# A nanobody against a Pseudonocardia cupin domain

The surface this nanobody covers is a stretch of β-strands and adjoining loops, where aromatic and small nonpolar side chains lie among acids and lysines. It belongs to the target, an (S)-ureidoglycine aminohydrolase cupin domain-containing protein from Pseudonocardia. All structures and binding effects described here are predictions from models, not experimental findings.

Target sequence: MSQLLGNAFSAELDWKPKTPTLRTGARYLDSLTADTAVDVWGAEVGEYEGVTADEIFVVLEGKAEVTFHRTGETIVIGPGDIVRLFAGDTDTWRTIETIRKVSFYVPPVESGS

Starting nanobody: QVQLQESGGGLVQAGGSLRLSCAASGSIRGVLIYGWYRQAPGKQRELVAAINSIGLTSYANSVKGRFTISRDNAANTVYLQMNSLKPEDTAVYYCNVLALLEDGDPQSYWGQGTQVTVSS

A model of the two together, with the target as the first chain:
């Protein structure tokens, strides 16, 4: 069993419609760990809303504005940015350039809900 | 959207056994991680056991050797077999599911909780 899980830049994503006009894509990697998950994720240009999971991600490519509904904060993300999301939150993504990110799904925490 | 149905809790004497179940229903392609958590009065919720999509498991030290987590992928159900129960195991037990939705986004869901009470 290889400890090399994949390559976040070259992973082929399984793209699915998110809205009638844009797609999101994912490639799940076996984390070799019981309580975490890893994927490579992408989003086409456009605006959409979502519900979040407990996740840390690193942006590899693209540009987006993300508005967190609980606080009203809007951040602009691009390559190298690292972001923490909390399960049960909601956000709005305005993708300006097609996003590619690697995500680590982590065990839930009560205070981050 | 996903709904979780927990069952199997109750009152049991020390040394006894219980089996918890949590069934996930809704539009999901699969479950990446199942977790069992517990919260005793006045304590923080803690991870008891987890199992991922390829069957790797982990356990809190306090339950290792006594509890066994397992999953039935066809039924989207996770189990916690709890043997050699102690009064310290008394808590509300919660199932947490990291589900892969039909649109490919993972989403985390919590069950309503089931009470386990272990009397001495």
């Amino acid at each position: 069993m290889s400890q090399l899980l994949g390559n976040a830049f070259s992973a082929e994503l399984d793209w699915k419609p998110k809205t009638p006009t844009l797609r999101t894509g994912a490639r799940y990697l076996d984390s070799l760990t019981a309580d975490t998950a890893v994927d490579v994720w992408g989003a086409e240009v456009g605006e959409y809303e979502g519900v979040t999971a407990d996740e840390i991600f690193v942006v590899l490519e693209g540009k987006a504005e993300v508005t967190f509904h609980r606080t009203g904060e809007t951040i602009v993300i691009g390559p190298g940015d690292i972001v923490r999301l909390f399960a049960g939150d909601t956000d709005t993504w305005r993708t300006i350039e097609t996003i590619r990110k690697v995500s680590f799904y982590v065990p839930p925490v009560e205070s981050g809900s | 959207q996903v709904q979780l149905q927990e069952s199997g809790g109750g009152l049991v004497q020390a040394g006894g056994s219980l089996r918890l179940s949590c069934a996930a229903s809704g539009s999901i392609r699969g479950v990446l991680i199942y977790g069992w958590y517990r919260q005793a009065p006045g304590k923080q919720r803690e991870l008891v056991a987890a199992i991922n999509s390829i069957g790797l498991t982990s356990y809190a030290n306090s339950v290792k050797g006594r509890f066994t987590i397992s999953r039935d992928n066809a039924a989207n159900t996770v189990y916690l077999q709890m043997n050699s129960l102690k009064p310290e195991d008394t808590a509300v037990y919660y199932c947490n599911v990291l589900a892969l939705l039909e649109d490919g986004d993972p989403q985390s869901y919590w069950g309503q909780g089931t009470q386990v009470t272990v009397s001495s």

Numbering runs sequentially along each chain, not by an antibody scheme. Each candidate is made from the best design so far and compared with it.

## CDR3 and the target's C-terminal stretch

The first candidate combines Pro106Ile and Ser108Arg in CDR3. Pro106 rests against the target's Tyr28 and Tyr105, while Ser108 only grazes the surface. Predicted affinity increases, and both substitutions are carried forward. Ile106 lies against the target's Asp39 and Tyr105. Arg108 forms a salt bridge with Asp54, hydrogen-bonds to the Val106 backbone and leans on Pro108. A long cation plausibly suits this acidic spot, though the pair shares the credit.

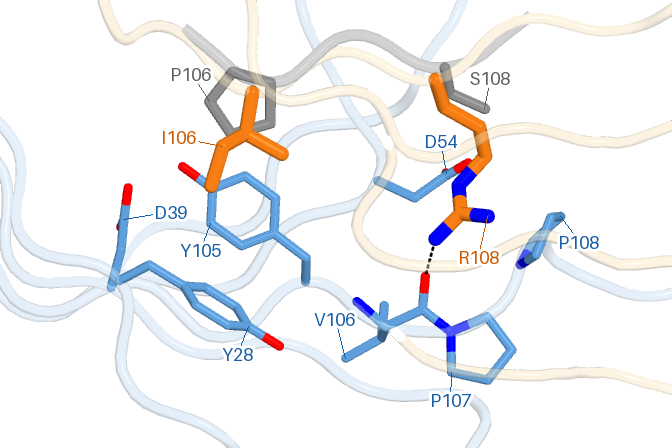
Ser108Arg and Pro106Ile near the target's Asp39, Asp54 and Tyr105, with old side chains gray, new ones orange and target residues blue. The close-ups each come from a single predicted structure, whose polar contacts are dashed; only those that persist from model to model count as bonds in the text.

Arg108Tyr then replaces the arginine that reaches the target's Asp54, Val106 and Pro108. This candidate is far inferior by the score. Tyrosine touches only the target's Ala53, so losing the salt bridge and backbone hydrogen bond is the likely cost.

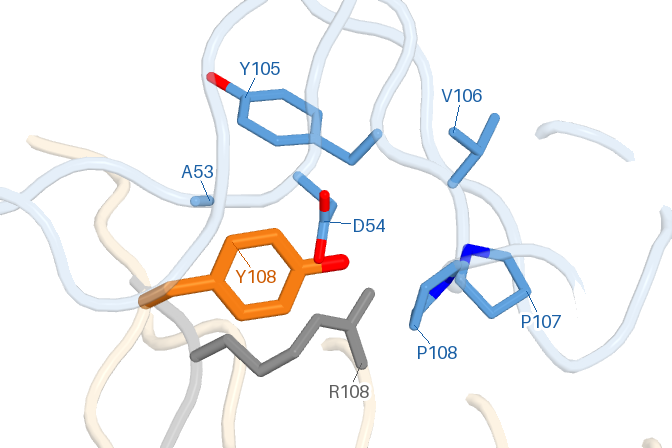
Arg108Tyr beside the target's Ala53, Asp54 and Val106.

## CDR1 and the base of CDR3

Next come Ile33Val, at a CDR1 residue covering the target's Ala34, Asp35 and Thr36, and Leu98Ile, at a CDR3 residue against its Tyr105. Predicted affinity decreases sharply. Val33 no longer reaches Thr36, and Ile98 shifts to Thr36 and Ala37. The binder's Asn52 also loses its hold on the target, suggesting that these small changes of shape together disturb the wider fit.

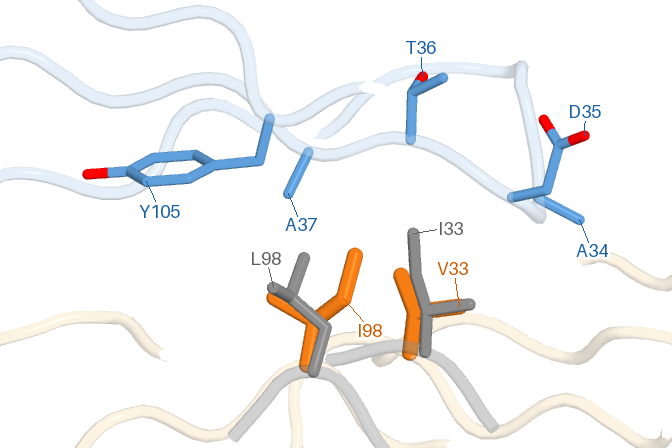
Ile33Val and Leu98Ile with the target's Ala34 to Ala37 and Tyr105.

Leu98Phe changes only the leucine that meets the target's Tyr105. It is expected to hurt greatly. No reliable binding arrangement emerges, so there are no contacts to interpret, although the ring may simply not fit here.

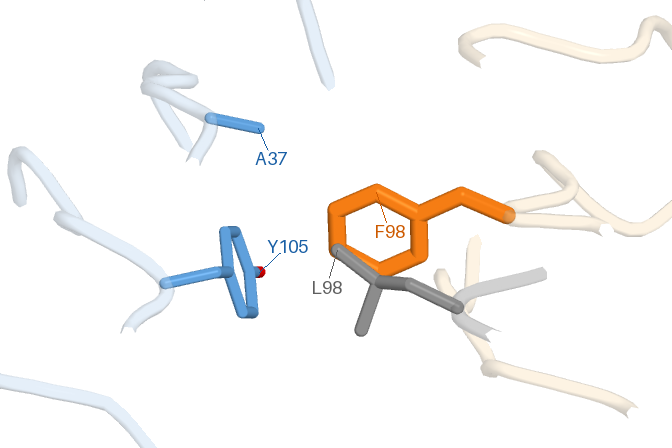
Leu98Phe near the target's Ala37 and Tyr105.

In CDR1, Arg29Lys alters a residue that pairs with the target's Asp14 but also sits near its positive Lys16. Predicted affinity is essentially unchanged, and arginine stays. Lysine loses the salt bridge and remains near Lys16, while the binder's Glu102 gains a backbone hydrogen bond to that residue. The bridge may be worth little, or the new bond may compensate.

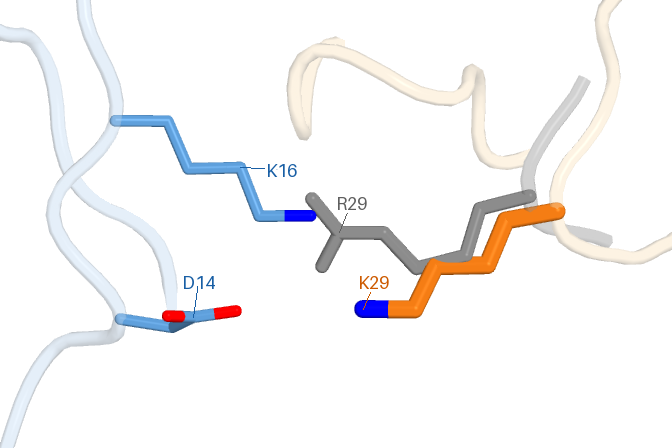
Arg29Lys beside the target's Asp14 and Lys16.

## CDR2 and the target loop around Ala34

Ser58Lys lengthens a CDR2 residue that scarcely reaches the target's Ala34. The candidate is superior by the score and becomes the best design so far. Lys58 forms a salt bridge with the target's Asp35, and with no other contact changing, this charge pair is the probable source of the gain.

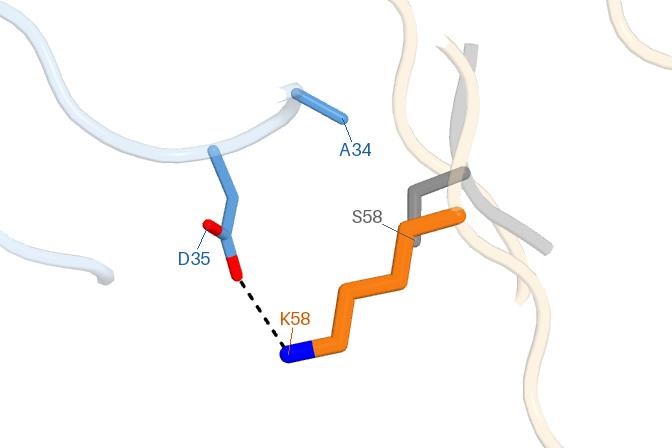
Ser58Lys next to the target's Ala34 and Asp35.

Asn52Val is paired with Asp103Glu. Asn52 hydrogen-bonds to the backbone of the target's Thr33 and touches Ala34, while Asp103 in CDR3 makes a salt bridge with its Lys18. Together they are expected to hurt badly, and the complex cannot be modelled with confidence. Valine cannot supply the side-chain hydrogen bond, and glutamate moves the charge outward; either could be responsible.

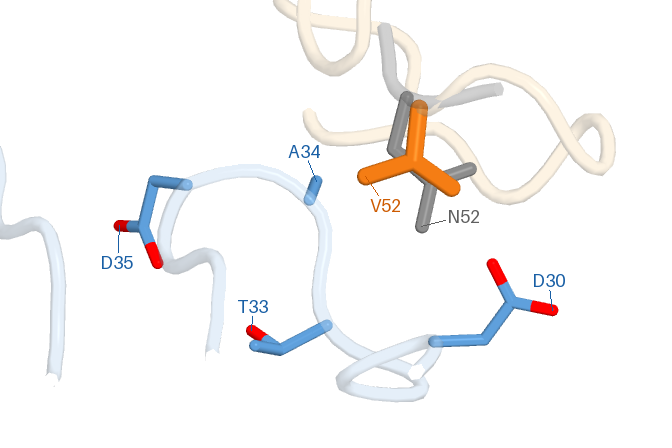
Asn52Val with the target's Asp30 and Thr33 to Asp35.

## Contacts along the target's strands

Ile51Leu changes a CDR2 residue that just brushes the target's Ala34. It comes with Gln107Arg in CDR3, where glutamine lies against the target's Val51 and hydrogen-bonds to its backbone. Predicted affinity decreases steeply. Leu51 remains marginal to the interface, while Arg107 loses the bond and brings positive charge near the target's Lys18. That offers an explanation, but an effect of Leu51 within the nanobody cannot be excluded.

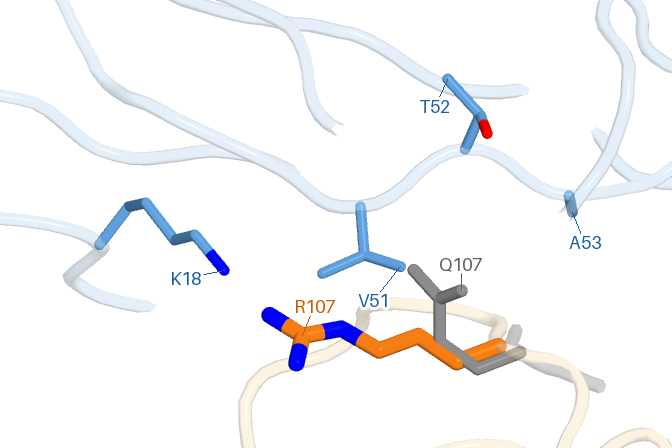
Gln107Arg near the target's Lys18 and Val51.

Leu32Arg and Leu98Arg replace a leucine resting on the target's Tyr28 and one now only lightly touching its Ala37 and Tyr105. The result is much inferior by the score, with no dependable model of the complex. Long, charged side chains are probably hard to accommodate in such nonpolar surroundings.

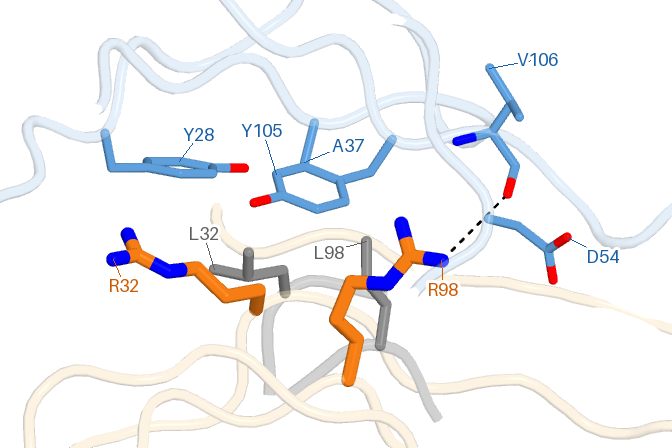
Leu32Arg and Leu98Arg with the target's Tyr28, Ala37 and Tyr105.

Arg29Ser shortens the partner of the target's Asp14, and Gly104Leu adds a side chain where CDR3 hardly meets its Ala26. The pair is expected to help, and both are kept. Ser29 makes no lasting contact, while Leu104 spreads over the target's Asp14, Lys16 and Ala26. Even charged residues offer methylene groups to pack against. The gain may come from that packing, from withdrawing a positive charge near Lys16, or from both.

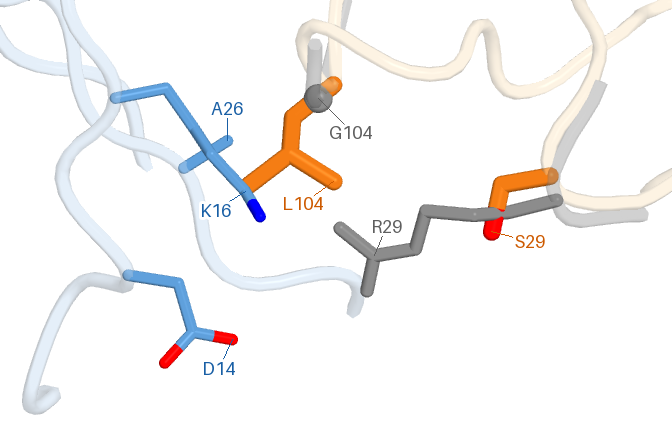
Gly104Leu and Arg29Ser by the target's Asp14, Lys16 and Ala26.

## CDR2 and the far end of CDR3

Ile54Lys changes the CDR2 residue lying against the target's Asp30. The candidate is level by the score and is not adopted. Lysine touches Asp30 without forming a salt bridge, a reminder that neighbouring opposite charges do not always pair.

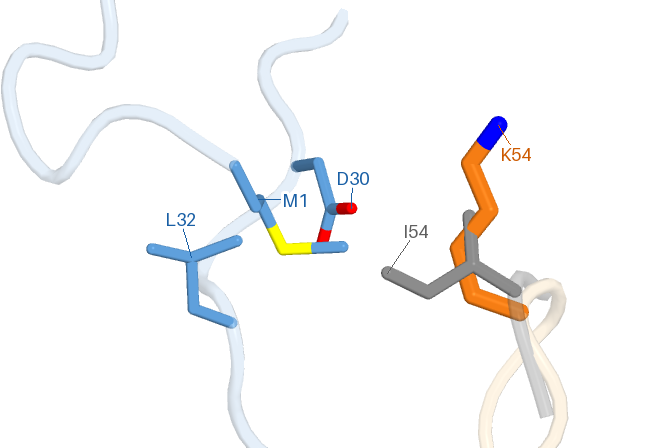
Ile54Lys near the target's Met1, Asp30 and Leu32.

Asn52His and Gln107Tyr replace the residues that hydrogen-bond to the target backbone at Thr33 and Val51, respectively. A large decrease in predicted affinity follows. Both rings keep contact with those residues, and His52 finds a hydrogen bond to the target's Tyr28, but both backbone bonds disappear. Packing seems a poor substitute for them.

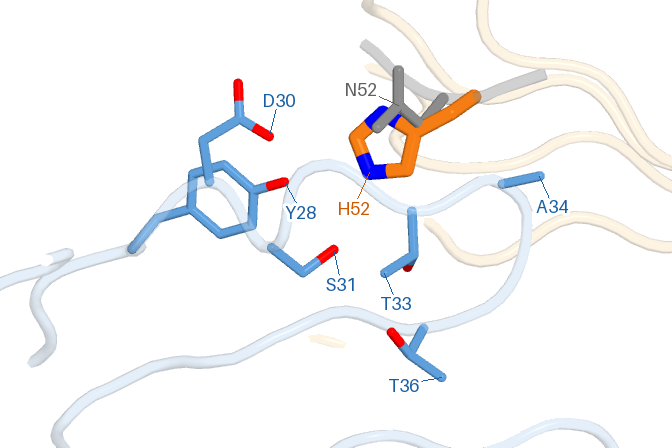
Asn52His with the target's Tyr28, Thr33 and Ala34.

Arg108Asp reverses the charge that pairs with the target's Asp54, at a residue also contacting its Val106 and Pro108. The substitution is expected to hurt. Asp108 hydrogen-bonds to the Asp54 backbone and touches the target's Ala87, but now acid sits beside acid. Since neutral tyrosine also fares poorly here, the loss of arginine's interactions probably matters apart from any repulsion.

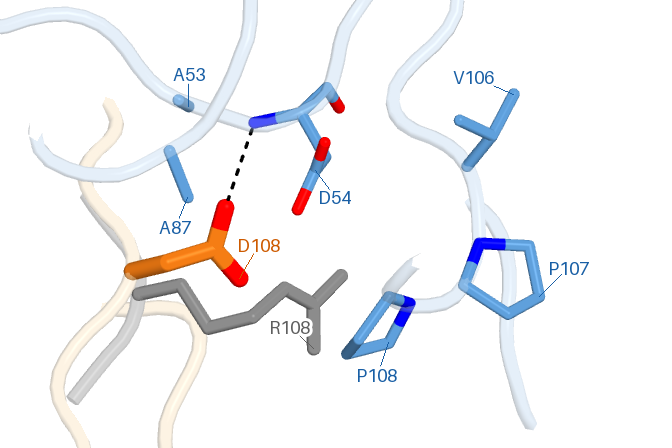
Arg108Asp beside the target's Asp54, Ala87 and Val106.

Lys58Asn and Arg108His alter the binder's salt-bridge partners for the target's Asp35 and Asp54. This candidate is inferior by the score. Asn58 makes only glancing contact, whereas His108 hydrogen-bonds to the backbone of the target's Asp54 and Val106. Those bonds apparently cannot make up for the missing charge pairs.

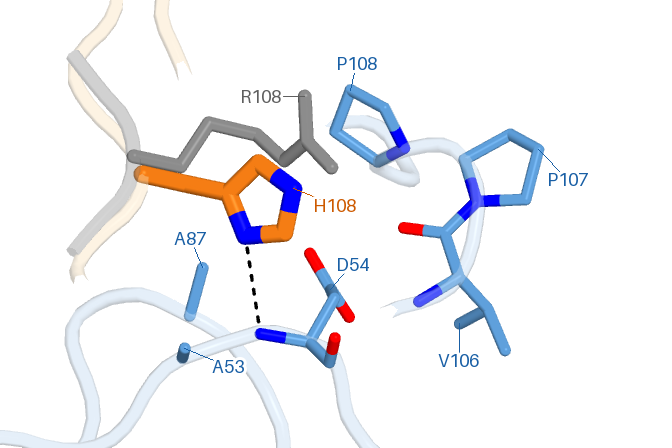
Arg108His with the target's Asp54, Val106 and Pro108.

## Around the target's Tyr28 to Thr36

Ile33Phe enlarges the residue covering the target's Ala34 to Thr36, while Gln107Asp shortens the one bonded to its Val51 backbone. Predicted affinity decreases greatly. Phe33 touches the same residues as isoleucine, but Asp107 all but leaves Val51. The lost hydrogen bond is a likely contributor, although the ring could also fit poorly.

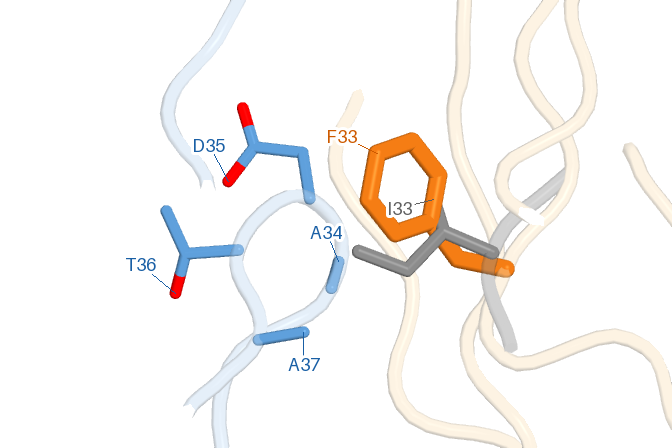
Ile33Phe against the target's Ala34 to Ala37.

Leu32Ile, at the contact with the target's Tyr28, is combined with Ile54Lys, at the contact with its Asp30. No appreciable effect is expected, and neither is kept. Ile32 still rests on Tyr28, and Lys54 barely reaches Asp30. Position 32 appears to accept another aliphatic residue of the same size.

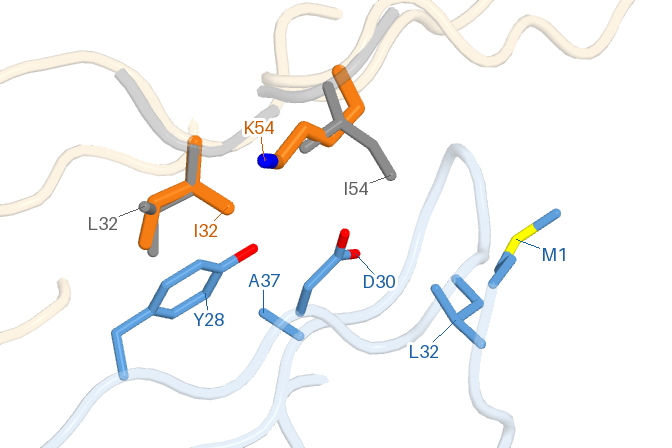
Leu32Ile and Ile54Lys near the target's Tyr28 and Asp30.

Ile54Asn again changes the neighbour of the target's Asp30, this time with Glu102Leu, at a CDR3 residue that skims its Lys16. Predicted affinity holds steady, so the best design so far stands. Asn54 hydrogen-bonds to Asp30, and Leu102 remains peripheral. The new bond may merely replace one that water would otherwise provide.

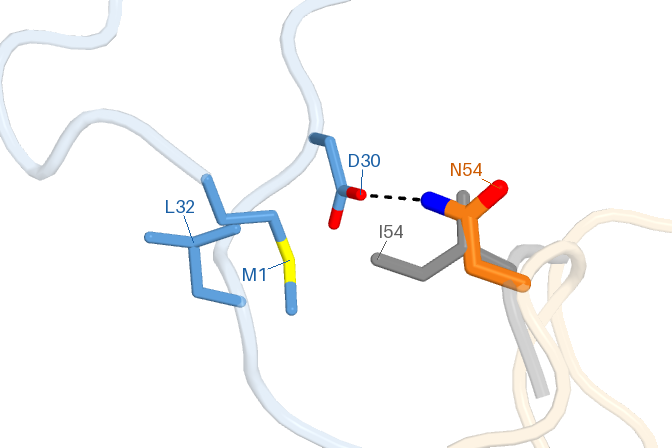
Ile54Asn with the target's Met1, Asp30 and Leu32.

Leu100Met changes a CDR3 residue that currently has no persistent target contact. The candidate is comparable by the score and is set aside. Methionine reaches the target's Tyr28, and the binder's Leu98 settles against its Tyr105; these contacts do not explain why nothing is gained.

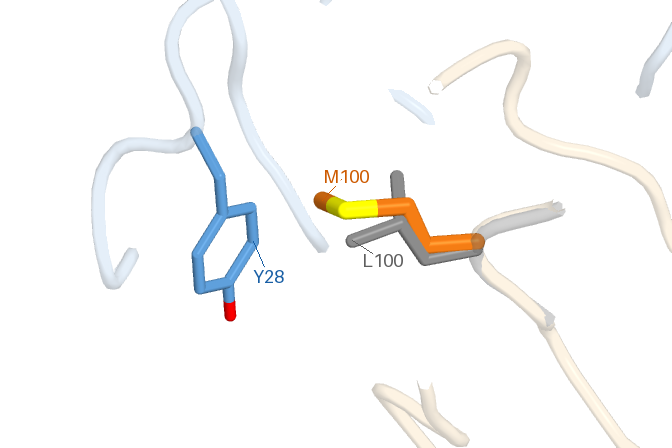
Leu100Met beside the target's Tyr28.

## The whole interface

The best design overall carries Arg29Ser, Ser58Lys, Gly104Leu, Pro106Ile and Ser108Arg. It is far superior to the starting nanobody by the score, and its interface is predicted with confidence.

Final nanobody: QVQLQESGGGLVQAGGSLRLSCAASGSISGVLIYGWYRQAPGKQRELVAAINSIGLTKYANSVKGRFTISRDNAANTVYLQMNSLKPEDTAVYYCNVLALLEDLDIQRYWGQGTQVTVSS

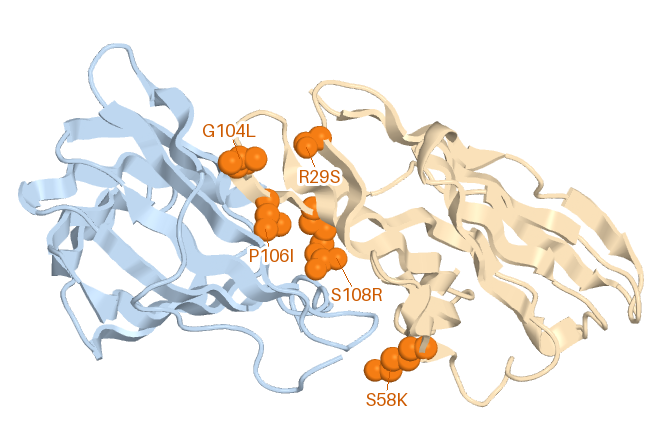
The final complex, with the target pale blue, the binder pale orange and side chains that differ from the start as orange spheres.

The predictions favor positive side chains that actually pair with the target's acids: Arg108 with Asp54 and Lys58 with Asp35. The binder's Asp103 and Asp105 complement the target's Lys18. They also favor keeping the amides Asn52 and Gln107, which bond to the target backbone at Thr33 and Val51, though these were changed only alongside other substitutions.

Aliphatic residues supply much of the packing: leucine or isoleucine at 32 on the target's Tyr28, Ile33 over Ala34 to Thr36, Leu104 by Ala26, and Ile106 on Tyr105. The framework's Tyr37 and Trp110 rest on the target's Pro108. Binder positions 29, 54, 100 and 102 appear more tolerant.

The predictions argue against replacing Leu98, however light its contact, against giving up Arg108, and against combinations that sacrifice the backbone hydrogen bonds, put arginines at 32 and 98, or bring positive charge near the target's Lys18.